Target, a DUF2267 domain-containing protein from a Thermoplasmata archaeon: MSEEADMVEASAAWVSTVRVSAEPVRSNAVPTLREWAERLTENLDKESLAGATVAMRQMDHIVATSEGATLDSLEVEHFVEVVEYDPVRHMAMVIGTRDAPRTIPLVWLMLRVFPGAAGVAALPSMEKGDVRFLKSAVRGSFEEAFAVGEQMSGKGREGILGPAAASFERVGTLLVVPPEGEPSDVLKLLGD

Starting binder: NREEILEEIFKLLPMIMSLFQRLMEAIEEDDGDNEGQIEFLFRLIMALMDALFEKIEEYEEESQ

Predicted starting complex, target first:
């Protein structure tokens, strides 16, 4: 591993998990998220899916694949229900036996701020199309998520209301999934 | 406890105020090119205000 990669990893600010309950997630979102993961594995190679998250809003919570989950082999224990993400404490409060994915600040922001978002797929190992650059931010921080969200908001309100897809240097690809949609369809927006 | 909740409120307030300042700057230079940014900032401020009110309620509950 290069010295630069070591320095970036050492300076990362990954979200921490606070476990509210260790019971398995019982959500109607789980079958849908399994289907999304299946479609993504049919369309993308394993390297592109490394560290991926699929998530959707369920009432005031987020149901998401856990940190370290592999989208081609999801079981019930690989899901978490994020009761709350607190950007001040940089903590995710979860129901489940696993940790919140490290993508949760991005996921939370998209689901809270983009009214067209019913779900999110975050693909940190995939860069495609016009890869956008961000001003320096600590990797994994809420500040990084803010920068991504601001860039994806676009010039008109259409960028916030509809499906969206973008790739960012070091962050990867974000897919904002509309109601009745699925992330593999949103992939088409990445162009080129 | 109450002290931790109050500290979180005091950290959240500057974040919200900073976003308000950024929103006002975006509105001042708005010539139709940053409507998306304005909407993004407004919605994020609303989300953080919701979080603030929940922390205030939590603070009041701990005082009983």
């Amino acid at each position: 591993m290069s010295e630069e990669a070591d320095m970036v990893e050492a300076s990362a600010a990954w979200v921490s998990t606070v476990r509210v309950s260790a019971e398995p997630v019982r959500s109607n979102a789980v079958p849908t998220l399994r289907e999304w993961a299946e479609r993504l594995t049919e369309n993308l190679d394993k390297e592109s899916l490394a560290g991926a998250t699929v998530a959707m809003r369920q009432m005031d919570h987020i149901v998401a694949t856990s940190e370290g989950a592999t989208l081609d082999s999801l079981e019930v224990e690989h899901f978490v229900e994020v009761v709350e993400y607190d950007p001040v404490r940089h903590m995710a409060m979860v129901i489940g036996t696993r940790d919140a994915p490290r993508t949760i600040p991005l996921v939370w922001l998209m689901l809270r701020v983009f009214p067209g978002a019913a779900g999110v797929a975050a693909l940190p190992s995939m860069e495609k199309g016009d890869v956008r650059f961000l001003k320096s931010a600590v990797r994994g921080s809420f500040e990084e998520a803010f920068a991504v969200g601001e860039q994806m908001s676009g010039k008109g309100r259409e960028g916030i209301l509809g499906p969206a897809a973008a790739s960012f240097e070091r962050v990867g690809t974000l897919l904002v999934v509309p109601p009745e949609g699925e992330p593999s369809d949103v992939l088409k927006l990445l162009g080129d | 406890n109450r002290e931790e909740i109050l500290e979180e409120i005091f950290k959240l307030l500057p974040m919200i105020m900073s976003l308000f300042q950024r929103l006002m700057e975006a509105i001042e230079e708005d010539d139709g090119d940053n409507e998306g940014q304005i909407e993004f900032l407004f919605r994020l401020i609303m989300a953080l205000m919701d979080a603030l009110f929940e922390k205030i309620e939590e603070y009041e509950e701990e005082s009983q």

The site is a largely hydrophobic patch formed by the target's helical residues W108, L109, V113, F142 and F146. Around it lie the charged R112 and E150, a stretch from D86 to R89, and a loop from G154 to R157. The binder covers it with two helices and begins as the current lead. All structures and binding outcomes here are computed, not measured.

Carrying F40H/L41M/A47L, the binder is predicted to bind far worse than the current lead. Its F40 sits among the target's L109, V113, F114, F146, G149, E150 and S153, and its L41 rests on F146. The variant docks differently, with H40 on target R112, M41 grazing V113 and L47 on P87 and V88. Losing the enclosed phenyl ring is a plausible cause, though the mutations are not separated.

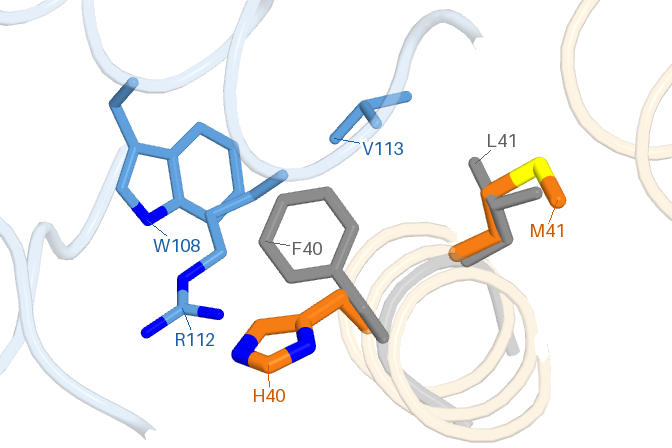
F40H and L41M near target W108, R112 and V113, with the old binder laid onto the new pose (old side chains gray, new ones orange, target residues blue). The close-ups each come from a single predicted structure, whose polar contacts are dashed; the text counts only contacts that most of the models share.

It seems that F40Y, placed in the current lead, is very unfavorable to predicted binding. Y40 keeps the same neighbors and adds a hydrogen bond to the target's F146 backbone, but binder Q37 stops packing on E150 and L44 loses L109. The pocket may be too snug to take a hydroxyl without disturbing nearby packing.

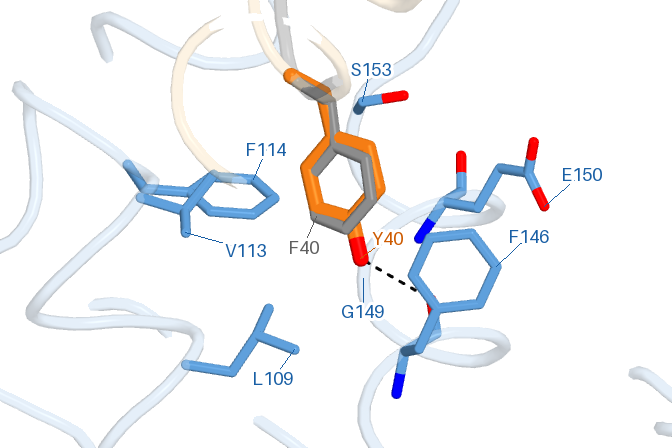
F40Y among target L109, V113, F114, F146, G149, E150 and S153.

The set L12V/F40L/L48Q underperforms the current lead by a wide computed margin. No reliable binding mode emerges, so there are no new contacts to read. The set shortens the binder side chain on target V88, removes the ring from the pocket and puts a polar group near P87 and W108. Any of these could contribute.

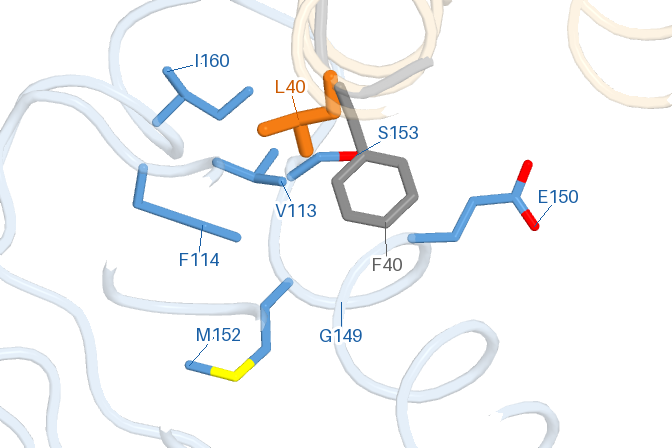
F40L near target V113, F114, G149 and E150, with the variant laid onto the earlier pose.

With E8K/R43I/L44K, the binder is expected to bind far worse, again without a dependable pose. Binder E8 had paired with target R89, R43 lay on V113 and P115, and L44 touched L109, V113, F142 and F146. Lysine at 8 could repel R89, while lysine at 44 brings a charge into oily surroundings.

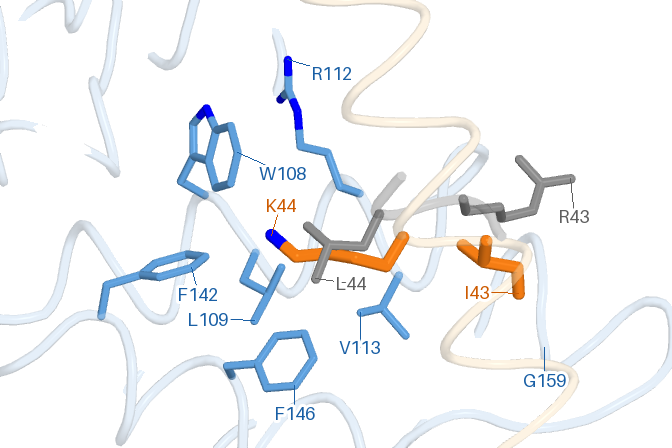
L44K and R43I near target L109, R112, V113, F142 and F146.

R22K/Q37L/F40Y appears unfavorable to modelled binding. Binder K22 preserves the arginine's packing on target F146 and salt bridge to E150, while L37 touches E150 but cannot hydrogen-bond as glutamine did. Y40 again bonds to the F146 backbone, and L44 again loses L109. The setback is smaller than with F40Y alone, so the other mutations may partly compensate.

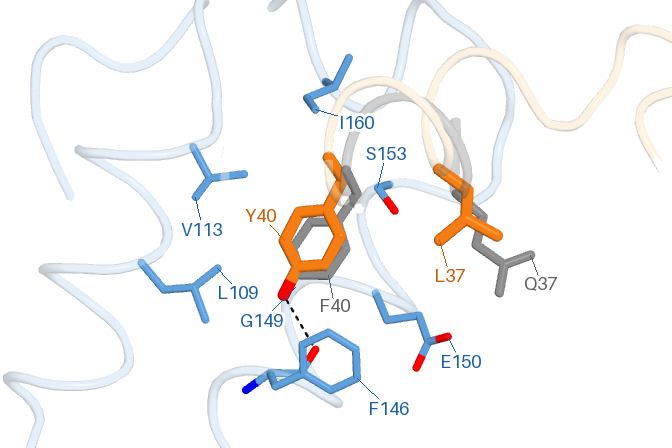
F40Y and Q37L near target V113, F146, E150 and S153.

Set against the current lead, L12I/E39L/F40A falls far short in the prediction and yields no trustworthy complex. Alanine would leave the F40 pocket mostly empty, the likeliest problem. The binder also gives up E39's salt bridge to target R157 and reshapes the side chain facing V88.

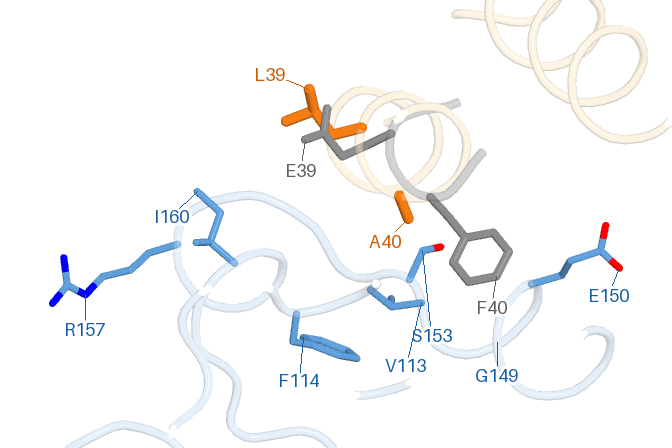
F40A and E39L near target V113, F114, R157 and I160.

Carrying G36M/Q37V/L48F, the binder is predicted to bind far worse, and its placement is uncertain. Its G36 had made a backbone hydrogen bond with target K155, a close approach that methionine might obstruct. Valine cannot reproduce Q37's hydrogen bond to E150, and F48 adds bulk where leucine only brushed P87 and W108.

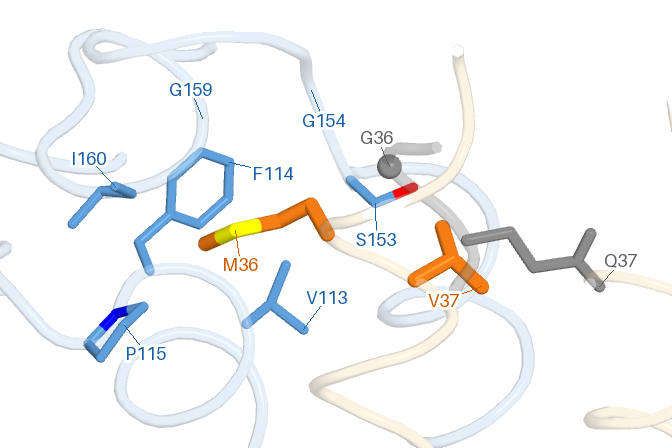
G36M and Q37V near target P115, S153, G154 and I160.

F40N/L44K/D50E looks strongly unfavorable to computed binding, with no credible pose. Two central hydrophobic side chains of the binder become polar, which probably matters more than lengthening the acid that paired with target R112.

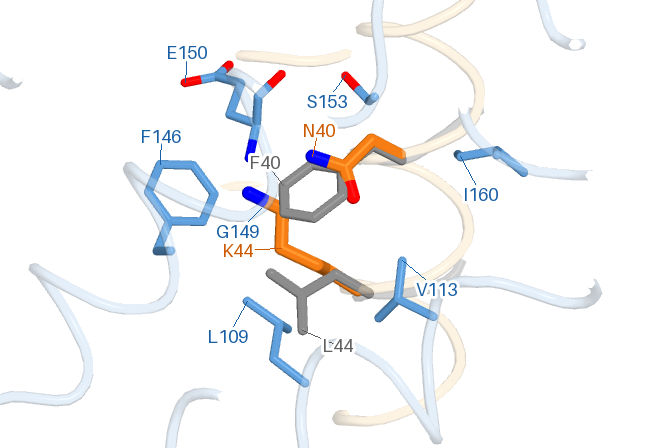
F40N and L44K near target L109, V113 and F146, with the variant laid onto the earlier pose.

The single mutation L41Y outperforms the current lead in the prediction. Leucine touched only target F146, whereas tyrosine keeps that contact and both packs against and hydrogen-bonds to E150. Binder A47 also settles onto W108, although Q37 loses E150 and G36 loses its bond to K155. A ring with a polar tip seems well suited to this boundary between aromatic and acidic surface. This variant becomes the current lead.

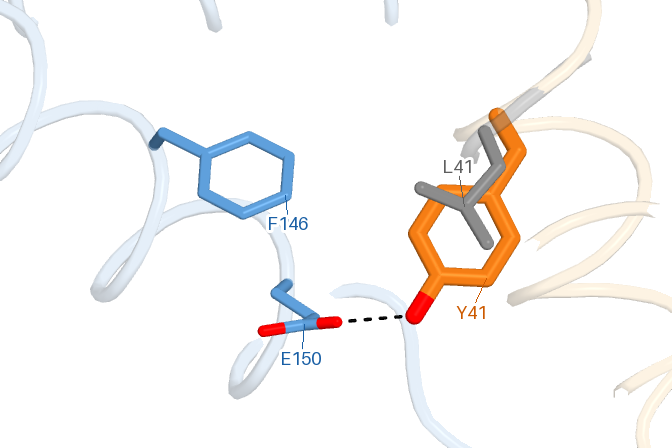
L41Y beside target F146 and E150.

With D33E, the binder is expected to bind like the current lead. In the binder's loop, D33 packed on target K155 and made a backbone hydrogen bond with G156. E33 only skims K155, but binder G36 regains its bond to that residue, so the changes may cancel. The mutation is not kept here.

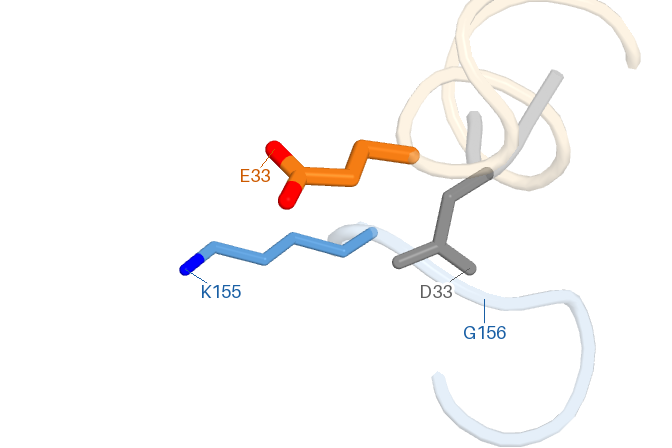
D33E beside target K155 and G156.

It seems that L44F is very unfavorable to predicted binding. Leucine touches target W108, L109, V113 and F146, and phenylalanine trades W108 for F142, while binder D31 gains a salt bridge to K155. These contacts do not explain so large a drop, though the bigger, rigid ring may fit poorly.

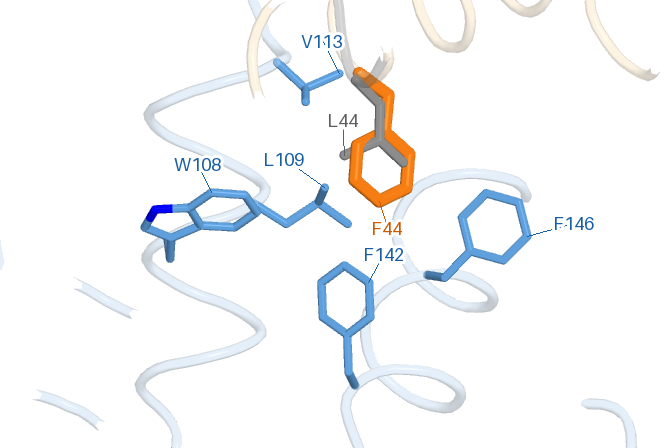
L44F among target W108, L109, V113, F142 and F146.

The set E8Q/D33E/E39Q roughly matches the current lead in modelled binding and is not adopted. Binder Q8 still lies on target V88 and R89, Q39 stays on I160, and E33 keeps the backbone bond to G156. The salt bridges to R89 and R157 both disappear, suggesting that these peripheral charge pairs contribute little overall.

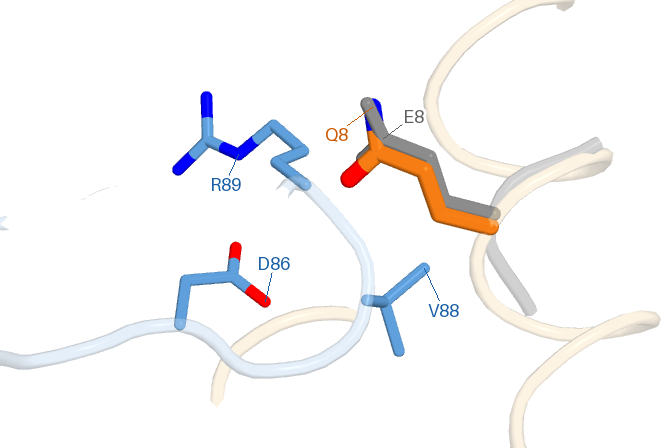
E8Q beside target D86, V88 and R89.

Carrying R22V, the binder is predicted to bind worse than the current lead. Its arginine lay across target F146 and paired with E150, while valine makes no lasting contact. A new hydrogen bond from binder Q37 to the E150 backbone apparently cannot replace that combination of reach and charge.

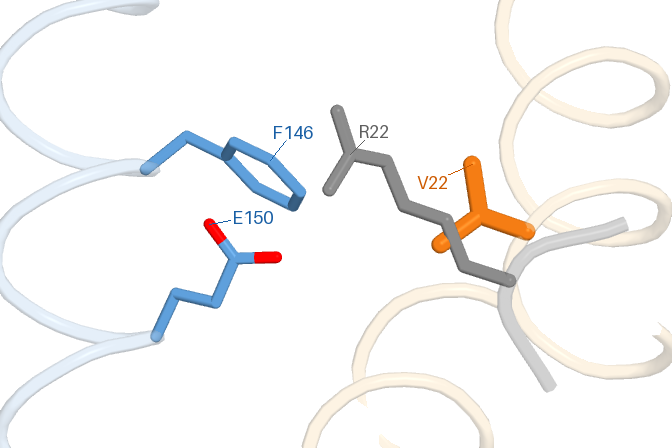
R22V beside target F146 and E150.

R43A also appears unfavorable to computed binding. Alanine keeps target V113 but no longer reaches P115, and the binder's F40 and L44 lose F114 and V113 respectively. Although binder Q37 gains hydrogen bonds, the thinner packing probably outweighs them.

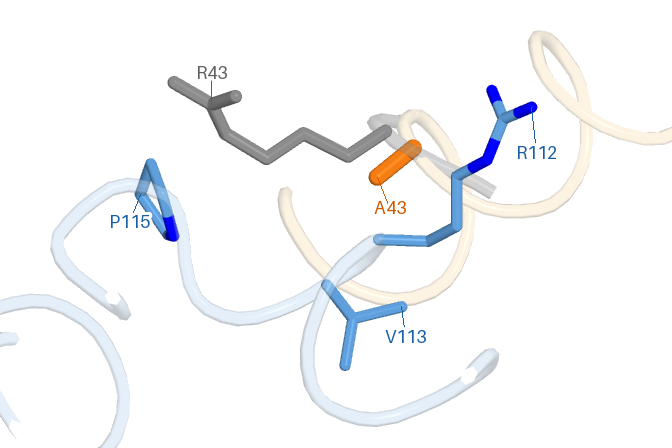
R43A near target R112, V113 and P115.

Measured only against the current lead's prediction, D33E/E39Q/A51V comes out ahead. Binder A51 had no consistent partner, but V51 packs on target P87. E33 retains the contacts with K155 and G156, and Q39 keeps I160 while losing the R157 salt bridge. Since D33E/E39Q made no net difference alongside E8Q, the new hydrophobic contact is the likeliest source of the gain, but A51V is never tested alone. All three mutations pass into the current lead.

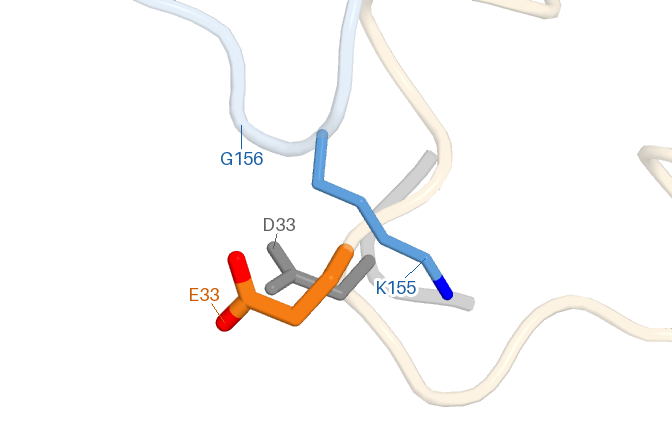
D33E beside target K155 and G156.

With E8Q/G32P/R43N, the binder is expected to bind like the current lead, which stays unchanged. Its Q8 keeps packing on target V88 and R89 without the salt bridge, and position 32 remains clear of the target. N43 loses P115 but packs on V113 and hydrogen-bonds to its backbone, perhaps supplying compensation that alanine could not.

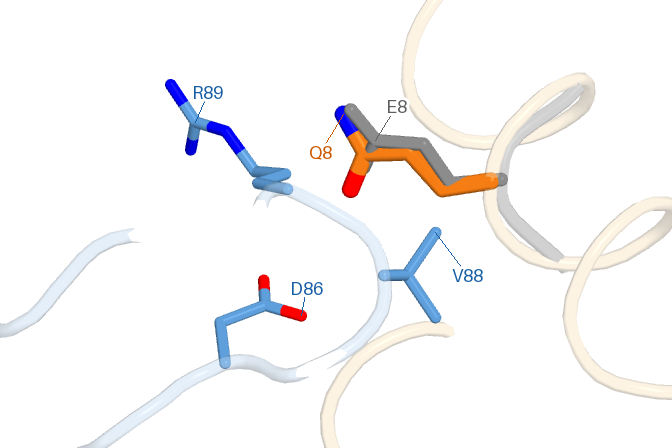
E8Q beside target D86, V88 and R89.

Q39H/R43P/E58Y seems highly unfavorable to predicted binding. Binder position 39 leaves target I160 and just grazes V113, P43 keeps V113 but not P115, and Y58 forfeits the glutamate's salt bridge to R89. Proline could also distort the binder's second helix right beside L44, though the three effects cannot be disentangled.

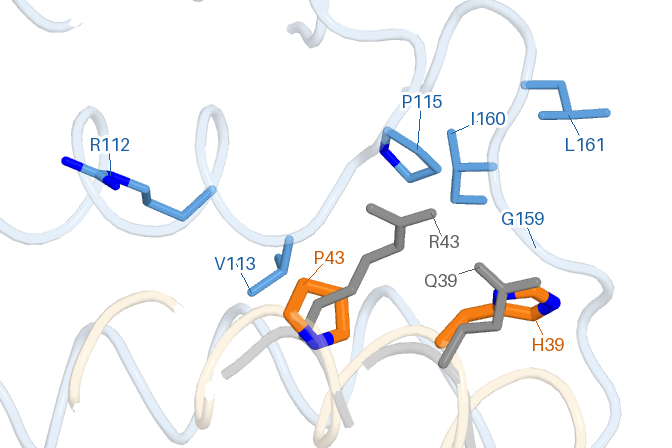
R43P and Q39H near target V113, P115 and I160.

The best design overall carries D33E/E39Q/L41Y/A51V. It has a confidently modelled interface and is predicted to bind far better than the starting binder.

Final binder: NREEILEEIFKLLPMIMSLFQRLMEAIEEDDGENEGQIQFYFRLIMALMDVLFEKIEEYEEESQ

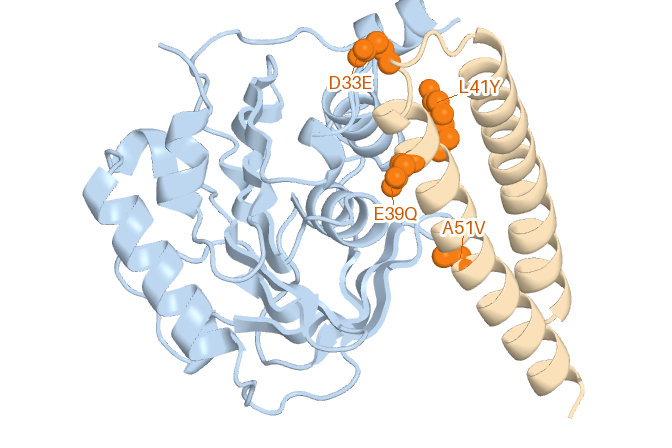
The whole final complex, with the target pale blue, the binder pale orange and the side chains that differ from the start as orange spheres.

For this target, the predictions favor a closely fitted hydrophobic center on the binder's second helix: phenylalanine at 40 in the pocket around target V113, F146 and G149, and leucine at 44 beside it. At the target's F146/E150 edge, they favor binder side chains that combine packing with a polar end, namely tyrosine at 41 and a long basic residue at 22. Binder position 43 does best with arginine reaching P115, or possibly asparagine bonding to the V113 backbone, and valine at 51 probably helps by covering P87. The acids at binder positions 8 and 39 appear replaceable by glutamine. The predictions argue against tyrosine at 40, phenylalanine at 44, and short side chains such as valine at 22 or alanine at 43. On the weaker evidence of combined mutations, they also discourage shrinking F40, putting polar or charged groups in the center, and placing proline within the contact helix.